User: The target is 1,4-dihydroxy-2-naphthoyl-CoA hydrolase from Cyanobacteriota.

Target sequence: MTFAYDRKIHFADTDSAGVVYFARLLSICHEAYEHYLENLGVDLRSFFQNPTMAIPIVHGEIDFFSPLFCGDIIQVYLKPMSLNPKAFEIEYTIEKEDEKVATAKTRHVCINPQTRKTQPLPFYLGFNNSEK

Starting minibinder sequence: SLPIRLRAESDGRIIIEFATDRPPAVIERIARILEEVARTFRPGVEIELERDGNRYRMEANFGPDKTMAELFEILEALTERLQRELEASQ

Predicted structure:
Amino acid sequence: MTFAYDRKIHFADTDSAGVVYFARLLSICHEAYEHYLENLGVDLRSFFQNPTMAIPIVHGEIDFFSPLFCGDIIQVYLKPMSLNPKAFEIEYTIEKEDEKVATAKTRHVCINPQTRKTQPLPFYLGFNNSEK
Amino acid sequence: SLPIRLRAESDGRIIIEFATDRPPAVIERIARILEEVARTFRPGVEIELERDGNRYRMEANFGPDKTMAELFEILEALTERLQRELEASQ
Repeated sequence: MTFAYDRKIHFADTDSAGVVYFARLLSICHEAYEHYLENLGVDLRSFFQNPTMAIPIVHGEIDFFSPLFCGDIIQVYLKPMSLNPKAFEIEYTIEKEDEKVATAKTRHVCINPQTRKTQPLPFYLGFNNSEK
Repeated sequence: SLPIRLRAESDGRIIIEFATDRPPAVIERIARILEEVARTFRPGVEIELERDGNRYRMEANFGPDKTMAELFEILEALTERLQRELEASQ
């Protein structure tokens, strides 16, 4: 199942040459992830401030193929994939005018932030399904 | 040339991989410049530089106490400076 997020490149996303900072696209991918969570019905404030559950990113990578400039309109496609009952990955494809300009991947692990021990993902993310 | 690969791990490692036709001595000098930038985030950190043909891999470890958000901030600073130095050396 693929989620899509439309985003215009803003001046603040670019360096002095007008090109999007390489690492800024990972932040834009996180914007797409936040919209994905909202689409699932997640309240972002409660999710990110939960004292007994956090799902931090433990690995991030991006392959950048083509530069992006202020004013460009991109589509960020997300493909979430379960790794195990406590972890998932998101694969991102970033396109401009139907041409792939970057790919990214993040790995997310569910923990109790006070003990820092791993724990099962919440059911509402759709990974904890016995019929799998 | 492309792609440029950026990577961060929760153990504090960051990795930047790229290709360039610039002379290796130029890239070694750029790595030392990036090391100075990196040290504003962790004193004494070193950037390890590896080369395979015209492809380079820079790796540094900022320690396990950095959050992923802090590692992305460091990546942004280093890649912005790298791009500027590569263009200035043409």

All structures and binding outcomes here are computed predictions, not measurements.

Is it true that T79V in the binder would leave binding unaffected?

Model: Yes, predicted binding is essentially unaffected. T79, in the binder's second helix, rests against target F22, and the similarly sized valine does the same. The threonine hydroxyl appears to add little. The starting sequence remains the best design so far.

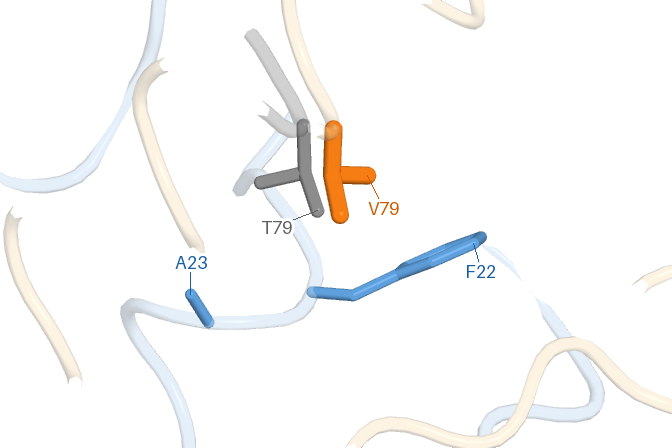
T79V near target F22 and A23, with the old side chain gray, the new one orange and target residues blue. Each close-up shows one of several predicted models, with close polar atoms joined by dashes; the description keeps to bonds found in a majority of the models.

User: Does E80L make the binder less effective?

Model: No, it is predicted to be about equally effective. Glutamate and leucine at this helix position both lie against target Y21, so that contact seems not to need a charge. E80 stays.

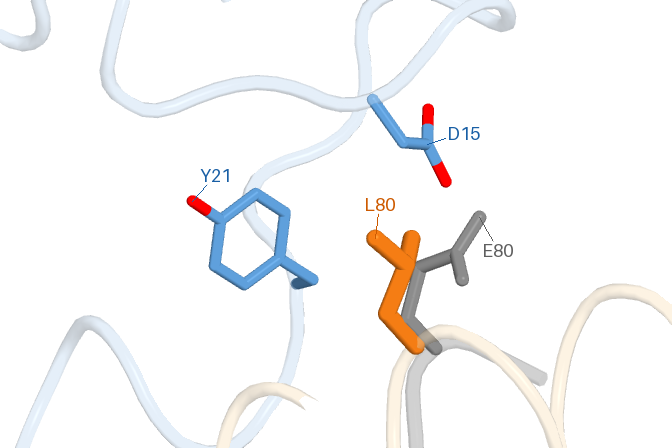
E80L with target D15 and Y21.

User: True or false: I4M/F72I strengthens binding.

Model: True, predicted binding improves. In the binder's first strand, M4 keeps isoleucine's contact with target F22 and its backbone hydrogen bond to target F64. In the second helix, F72 touches target L26 and G60, whereas the smaller I72 meets target A23 and L26. This design alone cannot separate the two changes, and both enter the best design so far.

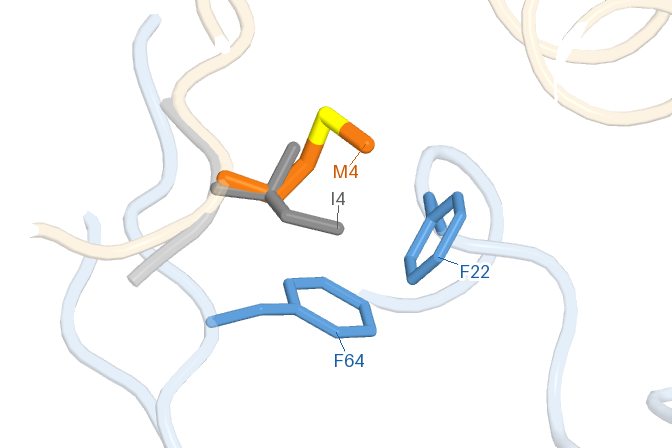
I4M with target F22 and F64.

User: After adding E87R, does the binder attach better than before?

Model: Yes, it is predicted to attach better. E87, in the second helix, has no lasting target contact, while arginine just brushes the target loop of D15, S16 and A17. Replacing a negative charge with a positive one near that aspartate plausibly helps. E87R is carried forward.

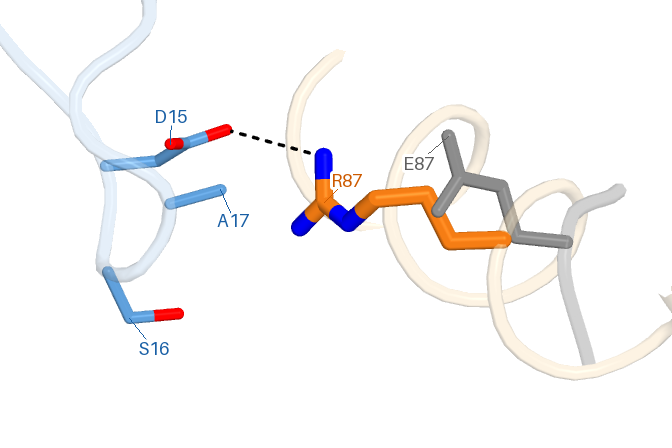
E87R with target D15, S16 and A17.

User: Say whether reversing one change, with M4I, hurts or helps binding.

Model: Neither, in the prediction. Isoleucine gives up methionine's packing against target F64 but keeps the backbone bond to it and the contact with target F22. This suggests that F72I supplies most of the earlier gain. M4 stays.

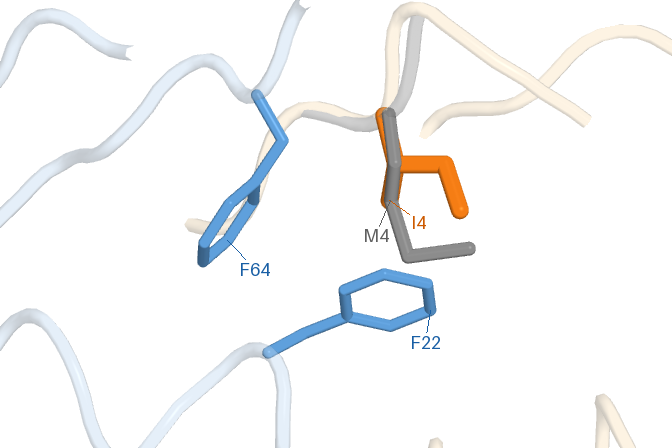
M4I with target F22 and F64.

User: Is it true that R7V would leave binding unaffected?

Model: No, binding is predicted to rise. R7, on the first strand, lies against target E61, while valine only grazes target H59, G60 and E61. Binder R5 now forms a salt bridge with that glutamate, so removing one arginine may free the site for its neighbour. Valine also suits strands in general. R7V joins the best design so far.

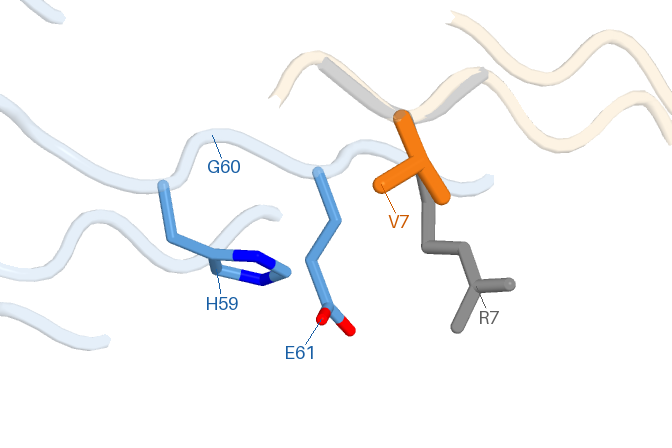
R7V with target H59, G60 and E61.

User: Does R5M make the binder less effective?

Model: Yes, it is predicted to be less effective. Methionine still leans on target D63 from the first strand, but cannot make arginine's salt bridges to target E61 and D63. This acidic pair apparently favors a positive partner, and R5 stays.

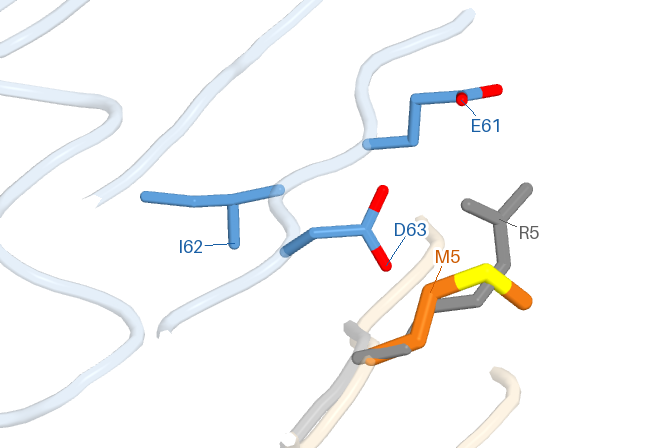
R5M with target E61, I62 and D63.

User: True or false: E80D strengthens binding.

Model: False; computed binding is essentially unchanged. The shorter aspartate keeps the contact with target Y21. Its negative charge sits close to that of target D15, yet with no evident cost. The change is not kept.

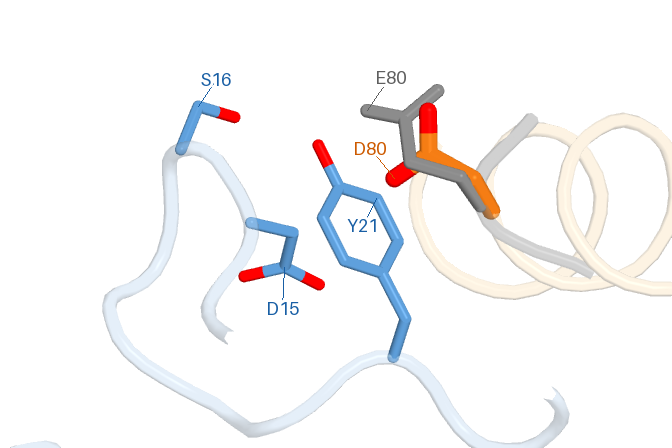
E80D with target D15, S16 and Y21.

User: Could you say whether the binder attaches better after E9L?

Model: It is predicted to attach less well. E9, on the first strand, both touches target H59 and hydrogen-bonds to it. Leucine keeps the touch but has no polar group for the bond, which probably explains the drop. E9 stays.

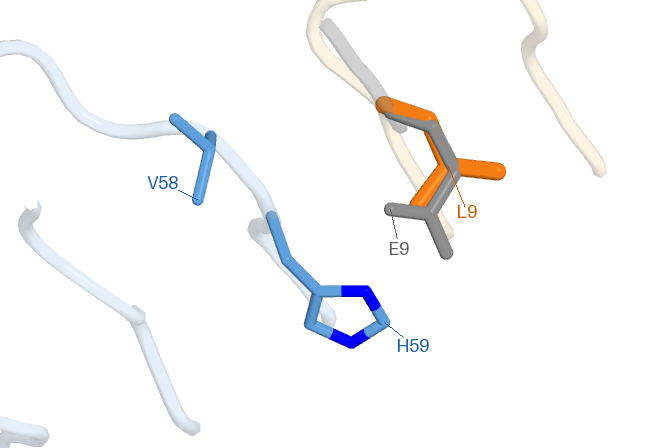
E9L with target V58 and H59.

User: Say whether L2M hurts or helps.

Model: It hurts predicted binding. From the loop before the first strand, L2 nestles against target F22, F64 and S66, whereas methionine makes no lasting contact. The branched leucine may settle on this largely aromatic patch more readily than a flexible chain does. L2 stays.

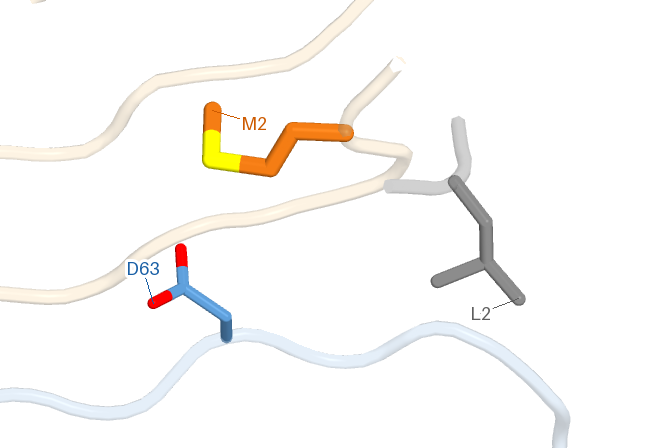
L2M with target D63, the old binder laid onto the new pose.

User: Is it true that M4K would leave binding unaffected?

Model: Yes, modelled binding is essentially unaffected. Lysine loses methionine's packing against target F22 and F64 but retains the backbone bond to F64. Meanwhile binder L2 reaches target P67 and binder P3 meets target F22, which may compensate. The best design so far keeps M4.

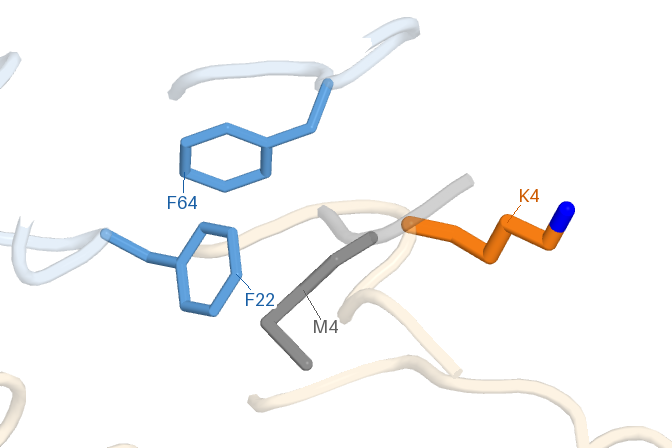
M4K with target F22 and F64.

User: Does M68S render the binder less effective?

Model: Yes, far less effective in the prediction. M68, in the second helix, spreads across target I57, V58 and H59. Serine reaches only I57, hydrogen-bonding to its backbone. Binder L71 moves against target I57 and V58, but binder R5 loses its salt bridge to target D63, and binder L6 its contact with target F22. The long nonpolar side chain seems to help seat the whole interface, so M68 stays.

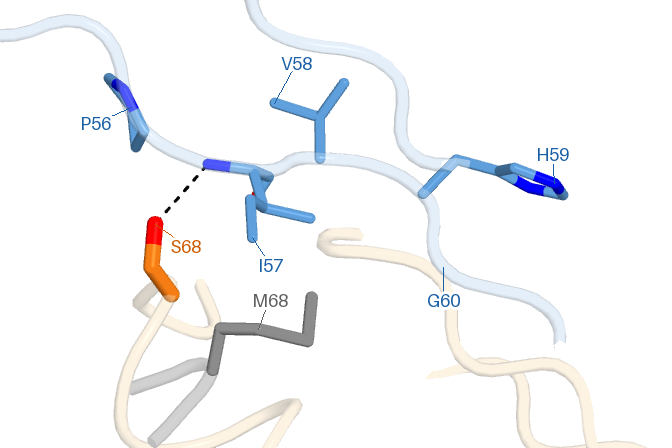
M68S with the target stretch from P56 to G60.

User: True or false: L6Y strengthens binding.

Model: False; predicted binding gets much weaker. L6, on the first strand, fits among target F22, A23, I62 and F64. Tyrosine keeps the backbone bond to I62 but loses A23 and F64, and binder L2 comes away from target F22 and S66. The ring is probably too bulky for this hydrophobic pocket. L6 stays.

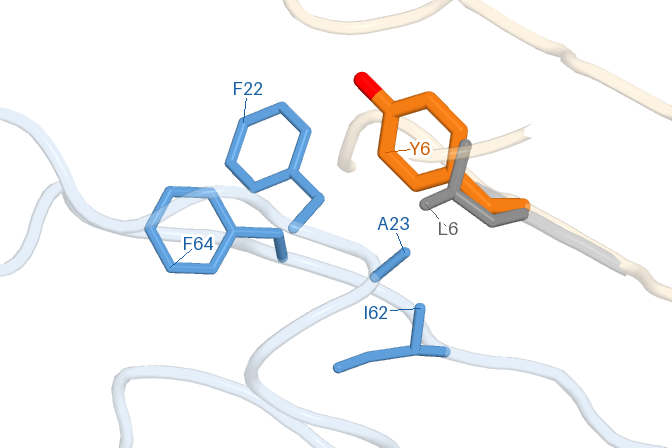
L6Y with target F22, A23, I62 and F64.

User: After E80D/R87P, does the binder attach better than before?

Model: No, it is expected to attach less well. D80 again touches target Y21 and sits near target D15, while proline loses arginine's light contact with the target's D15 loop. Since E80D alone makes little difference, R87P is the likelier cause: it removes the positive charge and may disturb the helix. Neither change is kept.

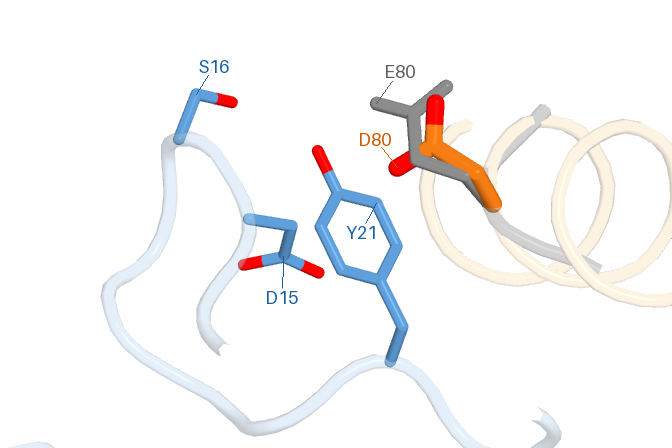
E80D with target D15, S16 and Y21.

User: Say whether L6E hurts or helps.

Model: It hurts predicted binding greatly. Glutamate retains the backbone bond to target I62 and the contact with target F22, but loses leucine's packing against A23, I62 and F64. Binder L2 and M68 also lose contacts. Putting a charge in a nonpolar pocket is likely costly, and L6 again stays.

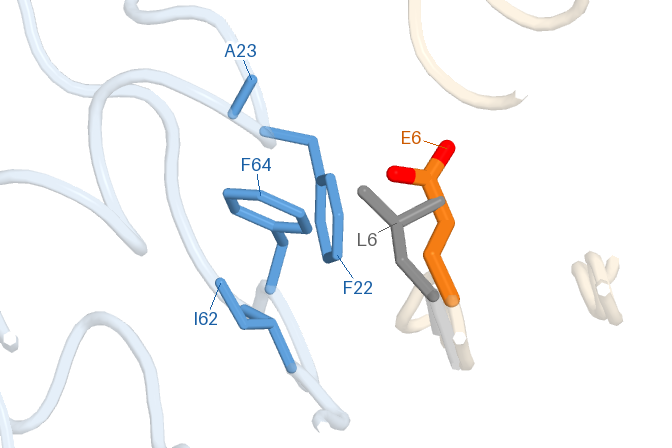
L6E with target F22, A23, I62 and F64.

User: Is it true that M4L/R87E would leave binding unaffected?

Model: No, binding is predicted to drop. Leucine reproduces methionine's contacts with target F22 and F64, while glutamate loses touch with target D15, S16 and A17. Given the tolerance at position 4 and the earlier gain from E87R, the charge reversal is probably responsible. Neither change is carried forward.

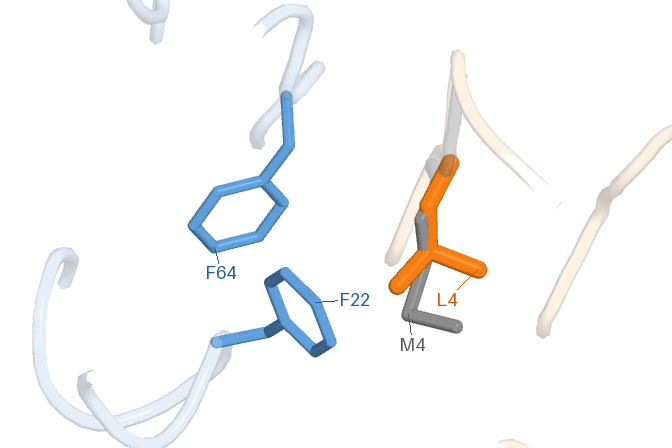
M4L with target F22 and F64.

User: Does I72F/T79Y make the binder less effective?

Model: Yes, it is predicted to be far less effective. F72 trades target A23 for G60 while keeping L26. T79 skims target F22 and A23, but tyrosine finds no stable contact. Binder E76 gains a hydrogen bond to the backbone of target F22, while binder L2 and M4 both lose that residue. The two larger rings may shift how the helix sits, though their shares of the loss cannot be separated. Both changes are dropped.

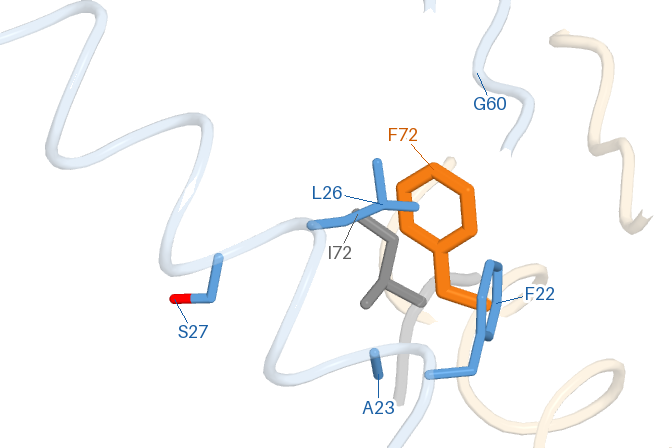
I72F with target F22, A23, L26, S27 and G60.

User: Which design is best overall?

Model: The one carrying I4M/R7V/F72I/E87R. It is predicted to bind far better than the start, with a confidently modelled interface.

Final sequence: SLPMRLVAESDGRIIIEFATDRPPAVIERIARILEEVARTFRPGVEIELERDGNRYRMEANFGPDKTMAELIEILEALTERLQRELRASQ

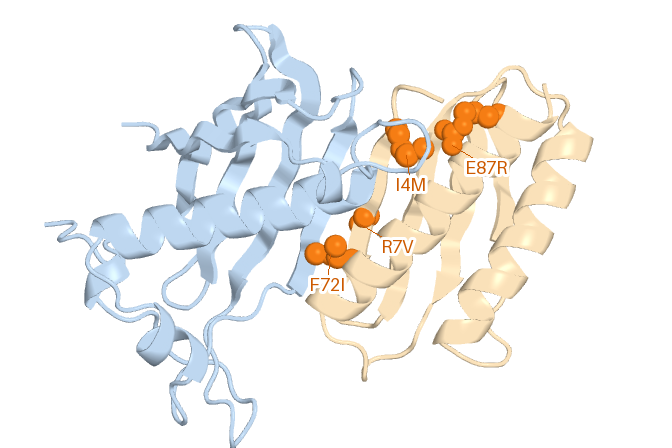
The whole final complex, with the target pale blue, the binder pale orange and side chains that differ from the start as orange spheres.

User: What does this target want from a binder?

Model: The predictions favor a binder strand paired with the target's, with backbone hydrogen bonds from binder positions 4, 6, 8 and 10 to target F64, I62, G60 and V58. Around it they favor well-fitted nonpolar side chains: leucine at 6 in the pocket of target F22, A23, I62 and F64, leucine at 2 beside it, methionine at 68 across target I57 to H59, and probably isoleucine at 72 against target A23 and L26.

They also favor matched polar partners: arginine at 5 for target E61 and D63, glutamate at 9 for target H59, and arginine at 87 near target D15, with valine rather than another arginine at 7. Binder positions 4 and 80 tolerate several side chains, and 79 accepts valine.

They disfavor a bulky ring or negative charge at 6, a small polar residue at 68, methionine at 2, nonpolar replacements at 5 or 9, glutamate or proline at 87, and aromatic rings at 72 and 79 together.